The target here is a cell division protein of the MinD superfamily, a family of P-loop ATPases, and the sequence may be just one domain of it. The binder is an 85-residue helical minibinder. Structures and outcomes alike are computed, not measured: each effect comes from comparing how a structure prediction model scores the interfaces.

Target sequence: MKIAVASGKGGTGKTTTSINLALSINDEYPIQLLDCDVEEPNTFLFMNPTITNEEKITVKIPHIVEEKCSLCGLCGEICSFNAIAVLKDMVMVFPELCHSCGACAYLCPENAILEREREIGILSHGFSEEVECIQGKINTGEALVPPVIRAVKKYLSDGKVSILDSPPGTSCAVVTTLLGSDFCLLITEPTPFGLHDLDLAVNLAEKLEIPAGVVINRWDISDNSSIIENYCRSKKIPILLKIPYDRKTAELYSQGIPLVKADPRWKKSFKNLFHSIKEMIYRAGTPGN

Starting binder sequence: SLLRMLTYQFLQRFLEILKNRNDPSARKIKQLLRDVLDRNDGEVPPKEFLEVMMEIEKIDPIYFGLFMEKMVDFFEEAKRELEAQ

The predicted pose of the binder on its target:
């Protein structure tokens, strides 16, 4: 079972919700928590797992075999990213501009282009309270995010409940994270910007054909909670949990303490959230229920 | 070449993935793919394939993300089949 946790922007409580969901059910299910926000991974700060493995994440870049190269210029002409310059007596590769499409290697008429590995990030794997934790961190200066997310997703295991903490927004990175998930849990807040961002996230889930449900975080901070409820009703998307903004929850958040560790009532609430998700996944897979 | 044929086959596959989608972005992308497939005979030049990728991104970043993920899956499967021979 794969549950993606997403939001239209950062700071909505997406990561905290992912952690609370994982910790609420780890006594009943084998859990994987995958941090797919590879530019700013956060889950390890909260979970503090014991690291069992670290490995490099690589992509392939062109390497010119000078003895075979005829200096024909084709590789420089076809590179839409300008990562290859063909000079009078040599070919120069700029690995930082390369998007690893492989076109130059396939097209070279002399077969003079080999592929070499370039490190773009670090994968970390560990355990916290029997929760399997996986994160990817893209290296500074690297722009190619989806391969780092795909490396994290290789840890997905059948027979476990996998919770994927998505990068914010509706970018290609979010598509890479969400694709193939059984359910999308959308985190929002009761503000006009929260509604706008929710609509973008709902549209994303619809285009990927993933069933979705909503968590309203800080649902009581304004009179505008009805705008989210009205939107969800019109889209026939269920609201599965409302999290209040009060002094106790704010204090726990500032201390980095998950709600489910501080209060058995929150553990029950997140268990109920999970059971609602399971029911929705079952109904989506069972015609005519 | 093999790459040019696989590229053509992938564009056919992505057109099929979108067949039942009728939003404005999907319609534009399907027309783009039909035009590319119609002017090419079983093979797509890699430069033209890269231009298709860039045009899909301009039309809709969500469908571009889907295109990229399905492309990775397609070419990984093709590589495994070649290695098994």
């Amino acid at each position: 079972m794969k549950i993606a946790v997403a939001s239209g922007k950062g700071g909505t409580g997406k990561t905290t919700t992912s952690i609370n969901l994982a910790l609420s059910i780890n006594d009943e299910y084998p859990i994987q928590l995958l941090d797919c926000d590879v530019e700013e991974p956060n889950t390890f700060l909260f979970m503090n797992p014991t690291i069992t493995n670290e490995e490099k994440i690589t992509v392939k870049i062109p390497h010119i075999v000078e003895e075979k190269c005829s200096l024909c210029g084709l590789c420089g002409e076809i590179c839409s990213f300008n990562a290859i310059a063909v000079l009078k007596d040599m070919v120069m590769v700029f690995p930082e501009l390369c998007h690893s499409c492989g076109a130059c290697a396939y097209l070279c008429p002399e077969n003079a282009i080999l592929e070499r590995e370039r490190e773009i990030g670090i994968l970390s794997h560990g355990f916290s309270e029997e929760v399997e934790c996986i994160q990817g961190k893209i290296n500074t200066g690297e722009a190619l995010v989806p391969p780092v997310i795909r490396a994290v997703k290789k840890y997905l295991s059948d027979g476990k409940v996998s919770i994927l903490d998505s990068p914010p927004g509706t970018s290609c990175a979010v598509v890479t994270t969400l694709l193939g998930s059984d359910f999308c849990l959308l985190i929002t807040e009761p503000t006009p910007f929260g509604l706008h961002d929710l609509d973008l996230a709902v549209n994303l889930a619809e285009k990927l054909e993933i069933p979705a449900g909503v968590v309203i975080n800080r649902w009581d901070i304004s009179d505008n909670s009805s705008i989210i409820e009205n939107y969800c009703r019109s889209k026939k998307i269920p609201i599965l949990l409302k999290i209040p903004y009060d002094r106790k929850t704010a204090e726990l958040y500032s201390q980095g303490i998950p709600l489910v560790k501080a209060d058995p009532r929150w553990k029950k609430s997140f268990k109920n959230l999970f059971h609602s998700i399971k029911e929705m996944i079952y109904r989506a897979g069972t015609p005519g229920n | 070449s093999l790459l040019r044929m696989l590229t053509y086959q992938f564009l056919q596959r992505f057109l099929e993935i979108l067949k039942n989608r009728n939003d404005p972005s999907a319609r534009k992308i399907k027309q783009l793919l039909r035009d590319v497939l119609d002017r090419n005979d079983g093979e797509v030049p890699p430069k033209e394939f890269l231009e298709v990728m860039m045009e899909i991104e301009k039309i809709d970043p969500i469908y571009f993300g889907l295109f990229m993920e399905k492309m990775v899956d397609f070419f990984e499967e093709a590589k495994r089949e070649l290695e098994a021979q």

In the starting model, binder helix 4 does much of the work. Ile62 packs on target Leu204 and Lys207, Tyr63 also covers Lys207, and Leu66 sits on Leu179. Further along, Glu69 forms a salt bridge with target Arg150, hydrogen-bonds to Thr176, and packs on Thr176 and Leu179. Just before this helix, Asp60 pairs with Lys207.

Elsewhere, Leu3 on helix 1 packs on target Tyr106, and Pro46 on helix 3 packs on Leu107. Loop residue Arg21 forms a salt bridge with Glu209 and hydrogen-bonds to the backbone of Lys207. One awkward spot is binder Lys79, which lies near target Lys60, a like charge.

## Round 1: D23N + E69Q

Both mutations swap an acid for its neutral amide. Asp23, in a loop, only grazes target Lys207. Glu69 holds the salt bridge to Arg150 and the hydrogen bond to Thr176.

The pair is predicted to diminish binding strongly, so the template stays as it is. The model finds no reliable placement for the variant, which leaves no new contacts to read. A likely factor is that Gln69 is close to Glu in size but has no negative charge to offer Arg150.

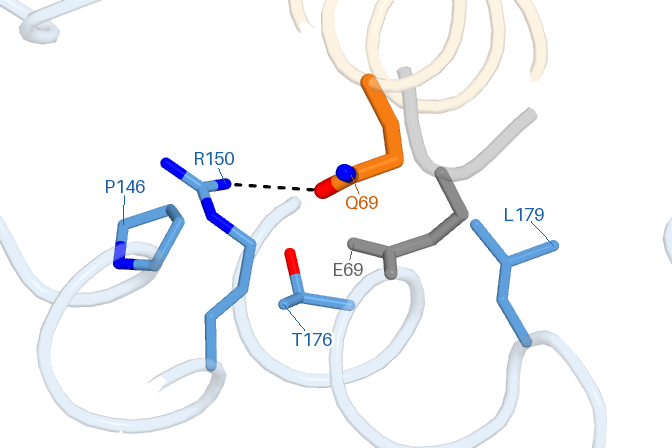
Close-up of E69Q, with the old side chain in gray, the new one in orange, and target residues Pro146, Arg150, Thr176 and Leu179 in blue. Each close-up shows one of several predicted models, with close polar atoms joined by dashes; the discussion ignores those that don't recur across predictions.

## Round 2: R4Y + Y63L

Arg4, on helix 1, has no lasting contact with the target. Tyr63, on helix 4, lies against target Lys207.

This variant is a poorer predicted binder, and neither mutation is kept. Tyr4 still finds no stable partner, while Leu63 loses the Lys207 contact. Asp60 now packs on that lysine, without rescuing the prediction. Leucine is smaller than tyrosine and has no aromatic ring, which may be why it covers Lys207 less well.

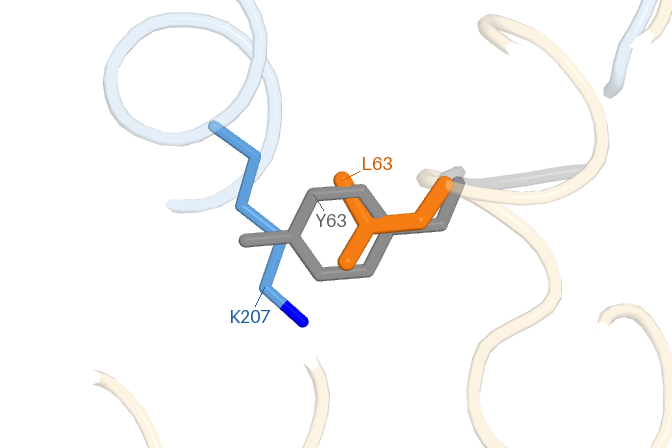
Close-up of Y63L beside target residue Lys207.

## Round 3: L3F + D60A + I62G

Three contact residues change together. Leu3 packs on target Tyr106, Asp60 forms the salt bridge with Lys207, and Ile62 packs on Leu204 and Lys207.

Predicted affinity drops sharply, and the template is unchanged. There is no dependable pose to inspect. Ala60 has no charge and Gly62 has no side chain, so the loss of both the ion pair and the greasy contact probably contributes. The shares can't be separated, and L3F may matter too.

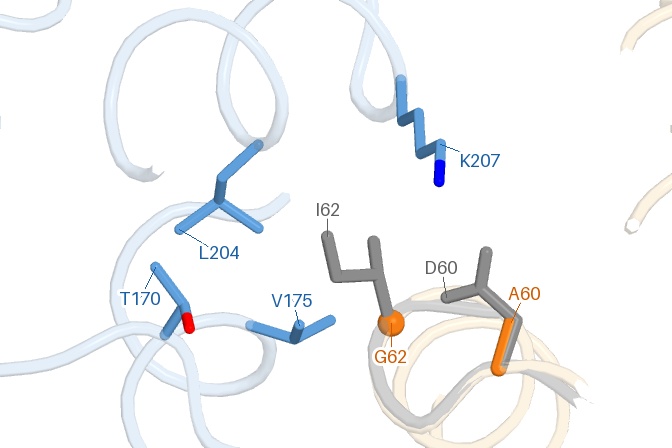
Close-up of I62G and D60A, with the variant laid onto the earlier design's pose, near target residues Thr170, Val175, Leu204 and Lys207.

## Round 4: L3I + E69F

Leu3 becomes its branched isomer, a mild change at the Tyr106 contact. Glu69, with its salt bridge to Arg150 and its hydrogen bond to Thr176, becomes a large aromatic.

The combination is expected to reduce affinity, and the template carries on without it. Ile3 now packs on target Leu107 instead of Tyr106. Phe69 packs on Arg150, Thr176 and Leu179, and its backbone hydrogen-bonds to Arg150. Asp60 also gains packing on Lys207. So there is plenty of contact, but Phe69 can't replace the lost negative charge, which is a plausible reason for the drop.

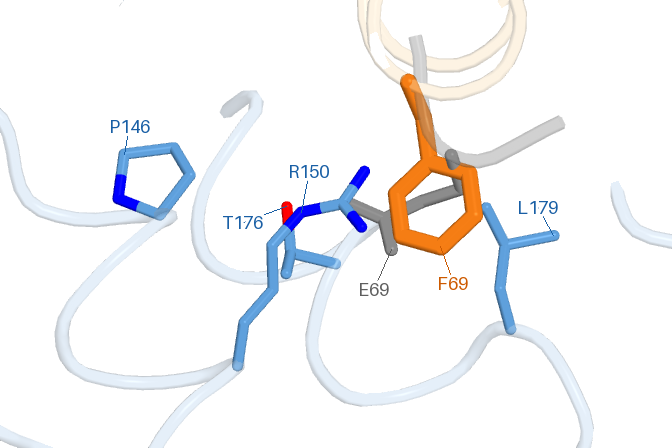
Close-up of E69F among target residues Pro146, Arg150, Thr176 and Leu179.

## Round 5: I62M + E69D

Ile62, packed on target Leu204 and Lys207, becomes the more flexible Met. Glu69 becomes Asp, which keeps the negative charge on a shorter side chain.

The model expects this to reduce affinity by a wide margin, and both mutations are dropped. It gives no trustworthy pose. Asp69 may simply be too short to serve Arg150 and Thr176 as Glu does, though I62M could share the blame.

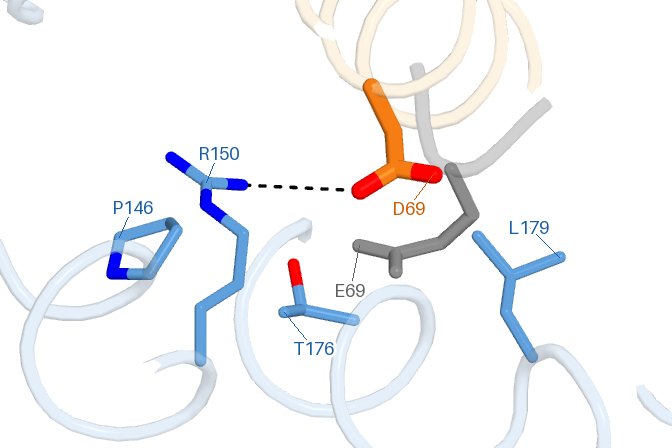
Close-up of E69D with target residues Pro146, Arg150, Thr176 and Leu179.

## Round 6: I62K + K79E

Ile62 gives way to a long, positively charged side chain in the Leu204 and Lys207 contact. At the other end of helix 4, K79E replaces the positive charge near target Lys60 with a negative one.

Together they make a much poorer predicted binder, and the template holds. The interface isn't confidently placed, so it is unclear whether Glu79 ever meets Lys60. Lys62 would bring a positive charge toward Lys207, a likely source of repulsion.

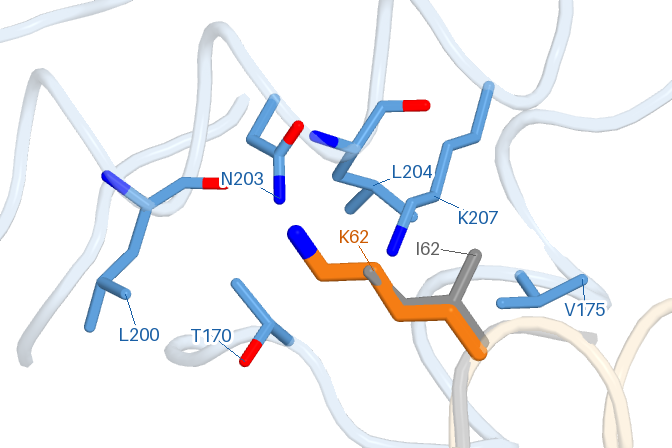
Close-up of I62K, with the variant laid onto the earlier design's pose, near target residues Thr170, Val175, Leu200, Asn203, Leu204 and Lys207.

## Round 7: I62Q + V72F

Position 62 now gets a polar but uncharged side chain in place of Ile, which packs on target Leu204 and Lys207. Val72, further along helix 4, just brushes Arg150 and becomes a bulky Phe.

The result is predicted to diminish binding, so neither mutation goes forward. Yet the contact list grows. Gln62 keeps the packing on Leu204 and Lys207 and hydrogen-bonds to both Lys207 and the backbone of Leu200. Phe72 packs on Arg150, Pro46 on Ile78, and both Met53 and Met71 on Phe81. These contacts don't explain the decline; one possibility is the cost of burying a polar Gln where Ile sat.

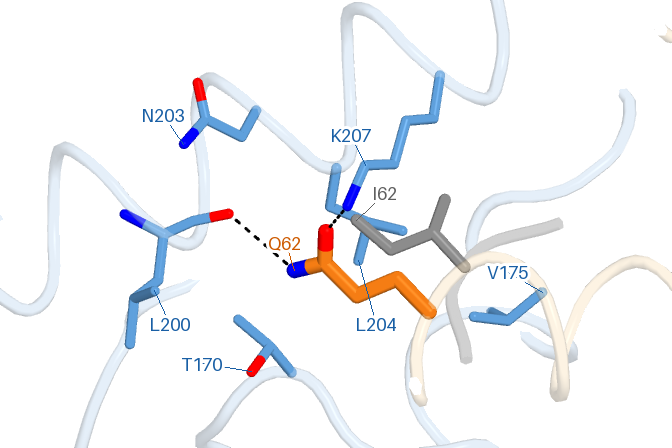
Close-up of I62Q near target residues Thr170, Val175, Leu200, Asn203, Leu204 and Lys207.

## Round 8: D60L + F64W + L66W

Asp60 gives up its charge and its salt bridge with target Lys207. Phe64, which lightly touches Cys172, and Leu66, which packs on Leu179, both become Trp.

Predicted binding falls heavily, and the template stays put. No confident arrangement emerges. Two larger side chains on one helix may be hard to fit, and Leu60 can't pair with Lys207, but the round doesn't tell these effects apart.

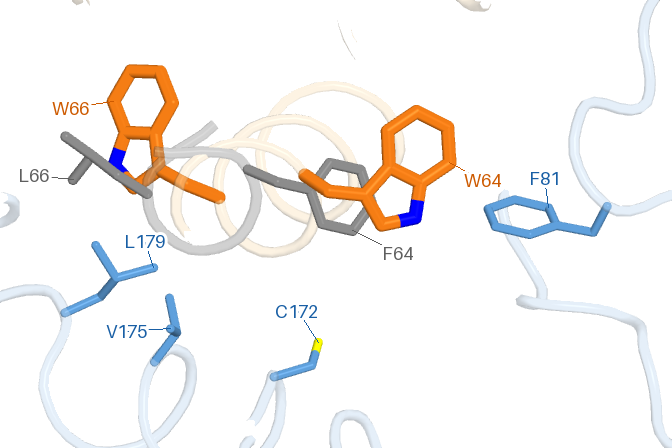
Close-up of L66W and F64W with target residues Phe81, Cys172, Val175 and Leu179.

## Round 9: R21H + L50M

Arg21 hydrogen-bonds to the backbone of target Lys207 and forms a salt bridge with Glu209, on which it also packs. Leu50, on helix 3, makes only slight contact with Ile78 and Ser80.

This pair is predicted to boost binding, and both mutations join the template. His21 keeps the hydrogen bond to the Lys207 backbone and packs on Lys207 and Glu209, but the salt bridge is gone. Met50 packs on Ser80, while Pro46 gains Ile78 and Met53 gains Phe81. His usually carries less positive charge than Arg, which may suit a spot beside Lys207. The round can't say which mutation matters more.

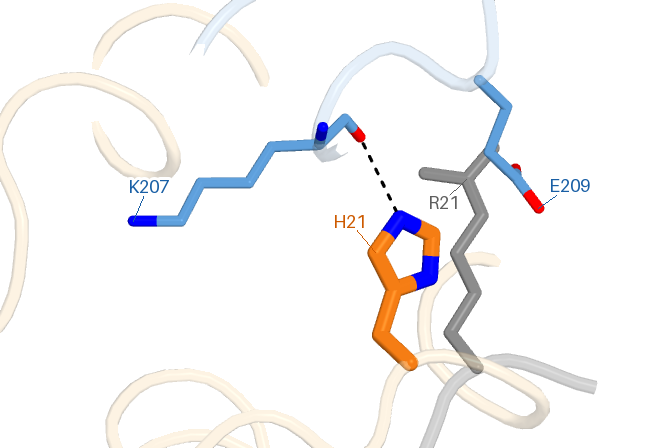
Close-up of R21H beside target residues Lys207 and Glu209.

## Round 10: L3I + F64Y + E69H

In the updated template, Leu3 packs on target Ile78 and Leu107, and Phe64 packs on Cys172. Glu69 still has its salt bridge to Arg150 and its hydrogen bond to Thr176. F64Y adds a hydroxyl, and E69H replaces the acid with a ring.

The trio is a poorer predicted binder and is set aside. Ile3 and Tyr64 keep the contacts of the residues they replace. His69 hydrogen-bonds to Arg150 through both side chain and backbone, and packs on Arg150 and Leu179, but loses Thr176. Asp73 picks up a salt bridge with Arg150. Since His has no negative charge, it is probably a weaker partner for Arg150 than Glu.

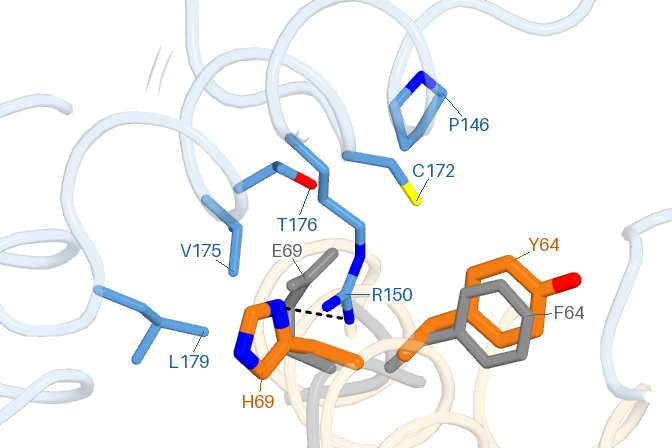
Close-up of E69H and F64Y near target residues Pro146, Arg150, Cys172, Val175, Thr176 and Leu179.

## Round 11: T7M + E57Q + P61Q

These mutations sit at the margins of the interface. Thr7 on helix 1 and Glu57 on helix 3 have no steady target contact, and Pro61, at the start of helix 4, barely reaches Cys172.

The set is expected to enhance affinity, and all three mutations enter the template. Their own contacts hardly change. The shifts are nearby: Pro46 trades Glu77 for Leu107, Met50 moves from Ser80 to Ile78, Met54 gains Ser80, and Leu3 loses Ile78. None of this clearly explains the gain, and no single mutation can be credited.

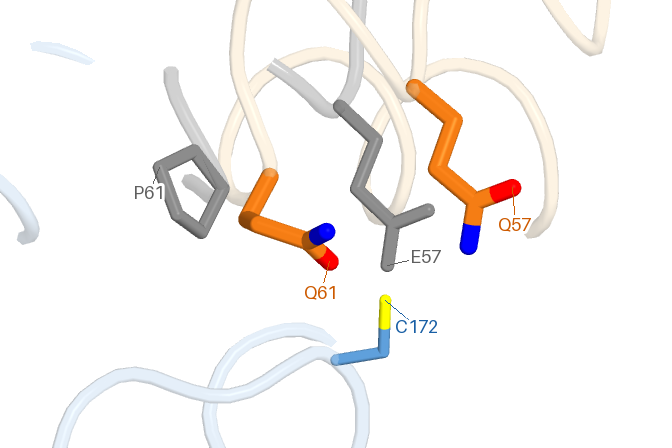
Close-up of P61Q and E57Q with target residue Cys172.

## Round 12: I62R + F64Y

Ile62, on target Leu204 and Lys207, becomes Arg. Phe64, on Cys172, becomes Tyr.

Predicted affinity takes a large hit, and the template is untouched. The model can't place the variant with confidence. Arg62, like Lys at this position, would set a positive charge near Lys207, so repulsion is a reasonable suspect.

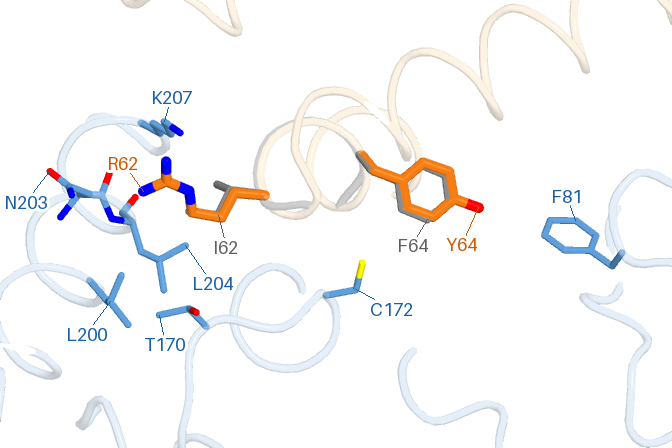
Close-up of I62R and F64Y, with the variant laid onto the earlier design's pose, near target residues Phe81, Thr170, Cys172, Leu200, Asn203, Leu204 and Lys207.

## Round 13: Y63A + F64M + E69F

Three helix 4 contacts change at once: Tyr63 on target Lys207, Phe64 on Cys172, and Glu69 with its salt bridge to Arg150 and hydrogen bond to Thr176.

The variant is a far poorer predicted binder, and nothing is carried over. It has no reliable pose. Ala63 removes most of the side chain over Lys207 and Phe69 removes the charge facing Arg150, so losing both is a likely, though unseparated, cause.

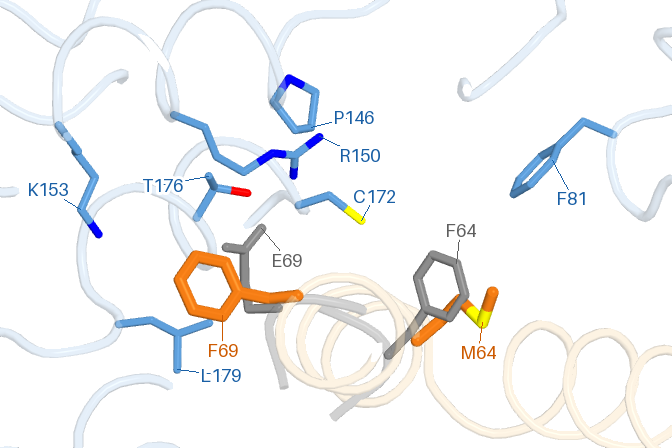
Close-up of E69F and F64M near target residues Phe81, Pro146, Arg150, Lys153, Cys172, Thr176 and Leu179.

## Round 14: Q9E + M54Q + L66M

Gln9, on helix 1, has no steady target contact. Met54 packs on target Ser80, and Leu66 packs on Leu179.

Predicted binding is essentially level, so the template remains in place. Glu9 still touches nothing consistently, and Gln54 stays on Ser80. Met66 moves its packing from Leu179 to Leu208. Met and Leu are both greasy and similar in size, which may be why the swap is tolerated.

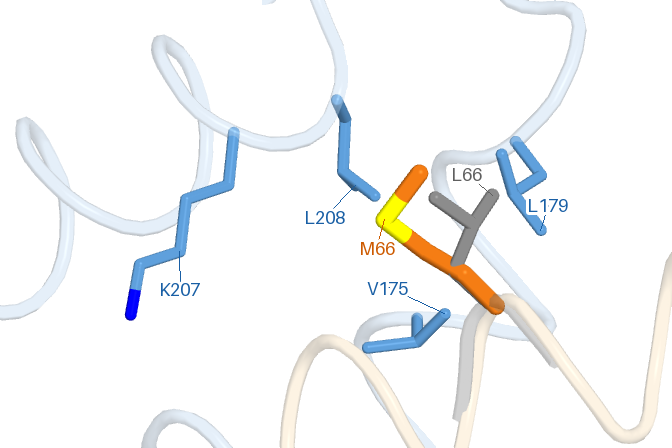
Close-up of L66M near target residues Val175, Leu179, Lys207 and Leu208.

## Where the design ends up

The best design is the template from Round 11, carrying T7M + R21H + L50M + E57Q + P61Q. It is a far better predicted binder than the starting design.

Final binder sequence: SLLRMLMYQFLQRFLEILKNHNDPSARKIKQLLRDVLDRNDGEVPPKEFMEVMMEIQKIDQIYFGLFMEKMVDFFEEAKRELEAQ

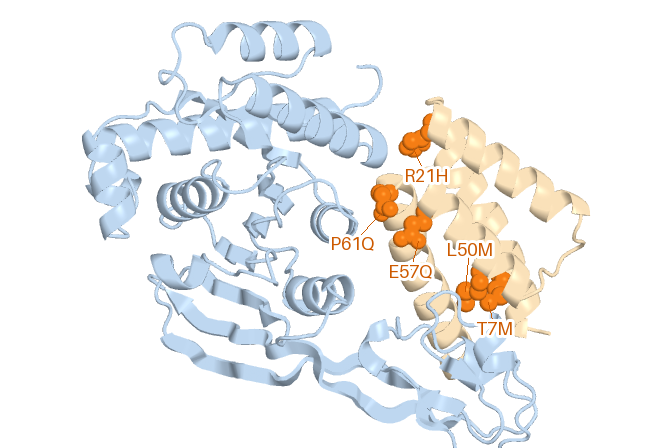
The whole final complex, with the target in pale blue, the binder in pale orange, and the side chains that differ from the start as orange spheres.

## What this target wants from a binder

The predictions favor a negative charge on a side chain of the right length facing target Arg150. Glu69 fills that role and also reaches Thr176. Gln, Asp, His and Phe all appear in weaker predicted variants, though always alongside other mutations.

Around target Lys207 and Leu204, they favor a greasy Ile62, an aromatic Tyr63 and an acidic Asp60. Gly, Met, Gln, Lys and Arg at position 62 all come with losses, and the positive ones look especially risky beside Lys207. Leu or Ala at 63, and Ala or Leu at 60, also go with losses. None of these was tested alone.

Phe64 on Cys172 and Leu3 on Leu107 and Tyr106 are best left as they are, on similarly shared evidence. Position 66 accepts Leu or Met, while Trp appears only in a heavily losing trio. His21 and Met50 arrive together in a gain, so they are best kept as a pair. Lys47, which forms a salt bridge with target Glu77 in the final model, was never varied, but its charge fits.

In short, the predictions favor matching charge at Arg150 and Lys207, keeping greasy and aromatic cover between them, and avoiding added positive charge near Lys207. The gain in Round 11 is a reminder that mutations with little or no target contact can also matter, even when the model doesn't show why.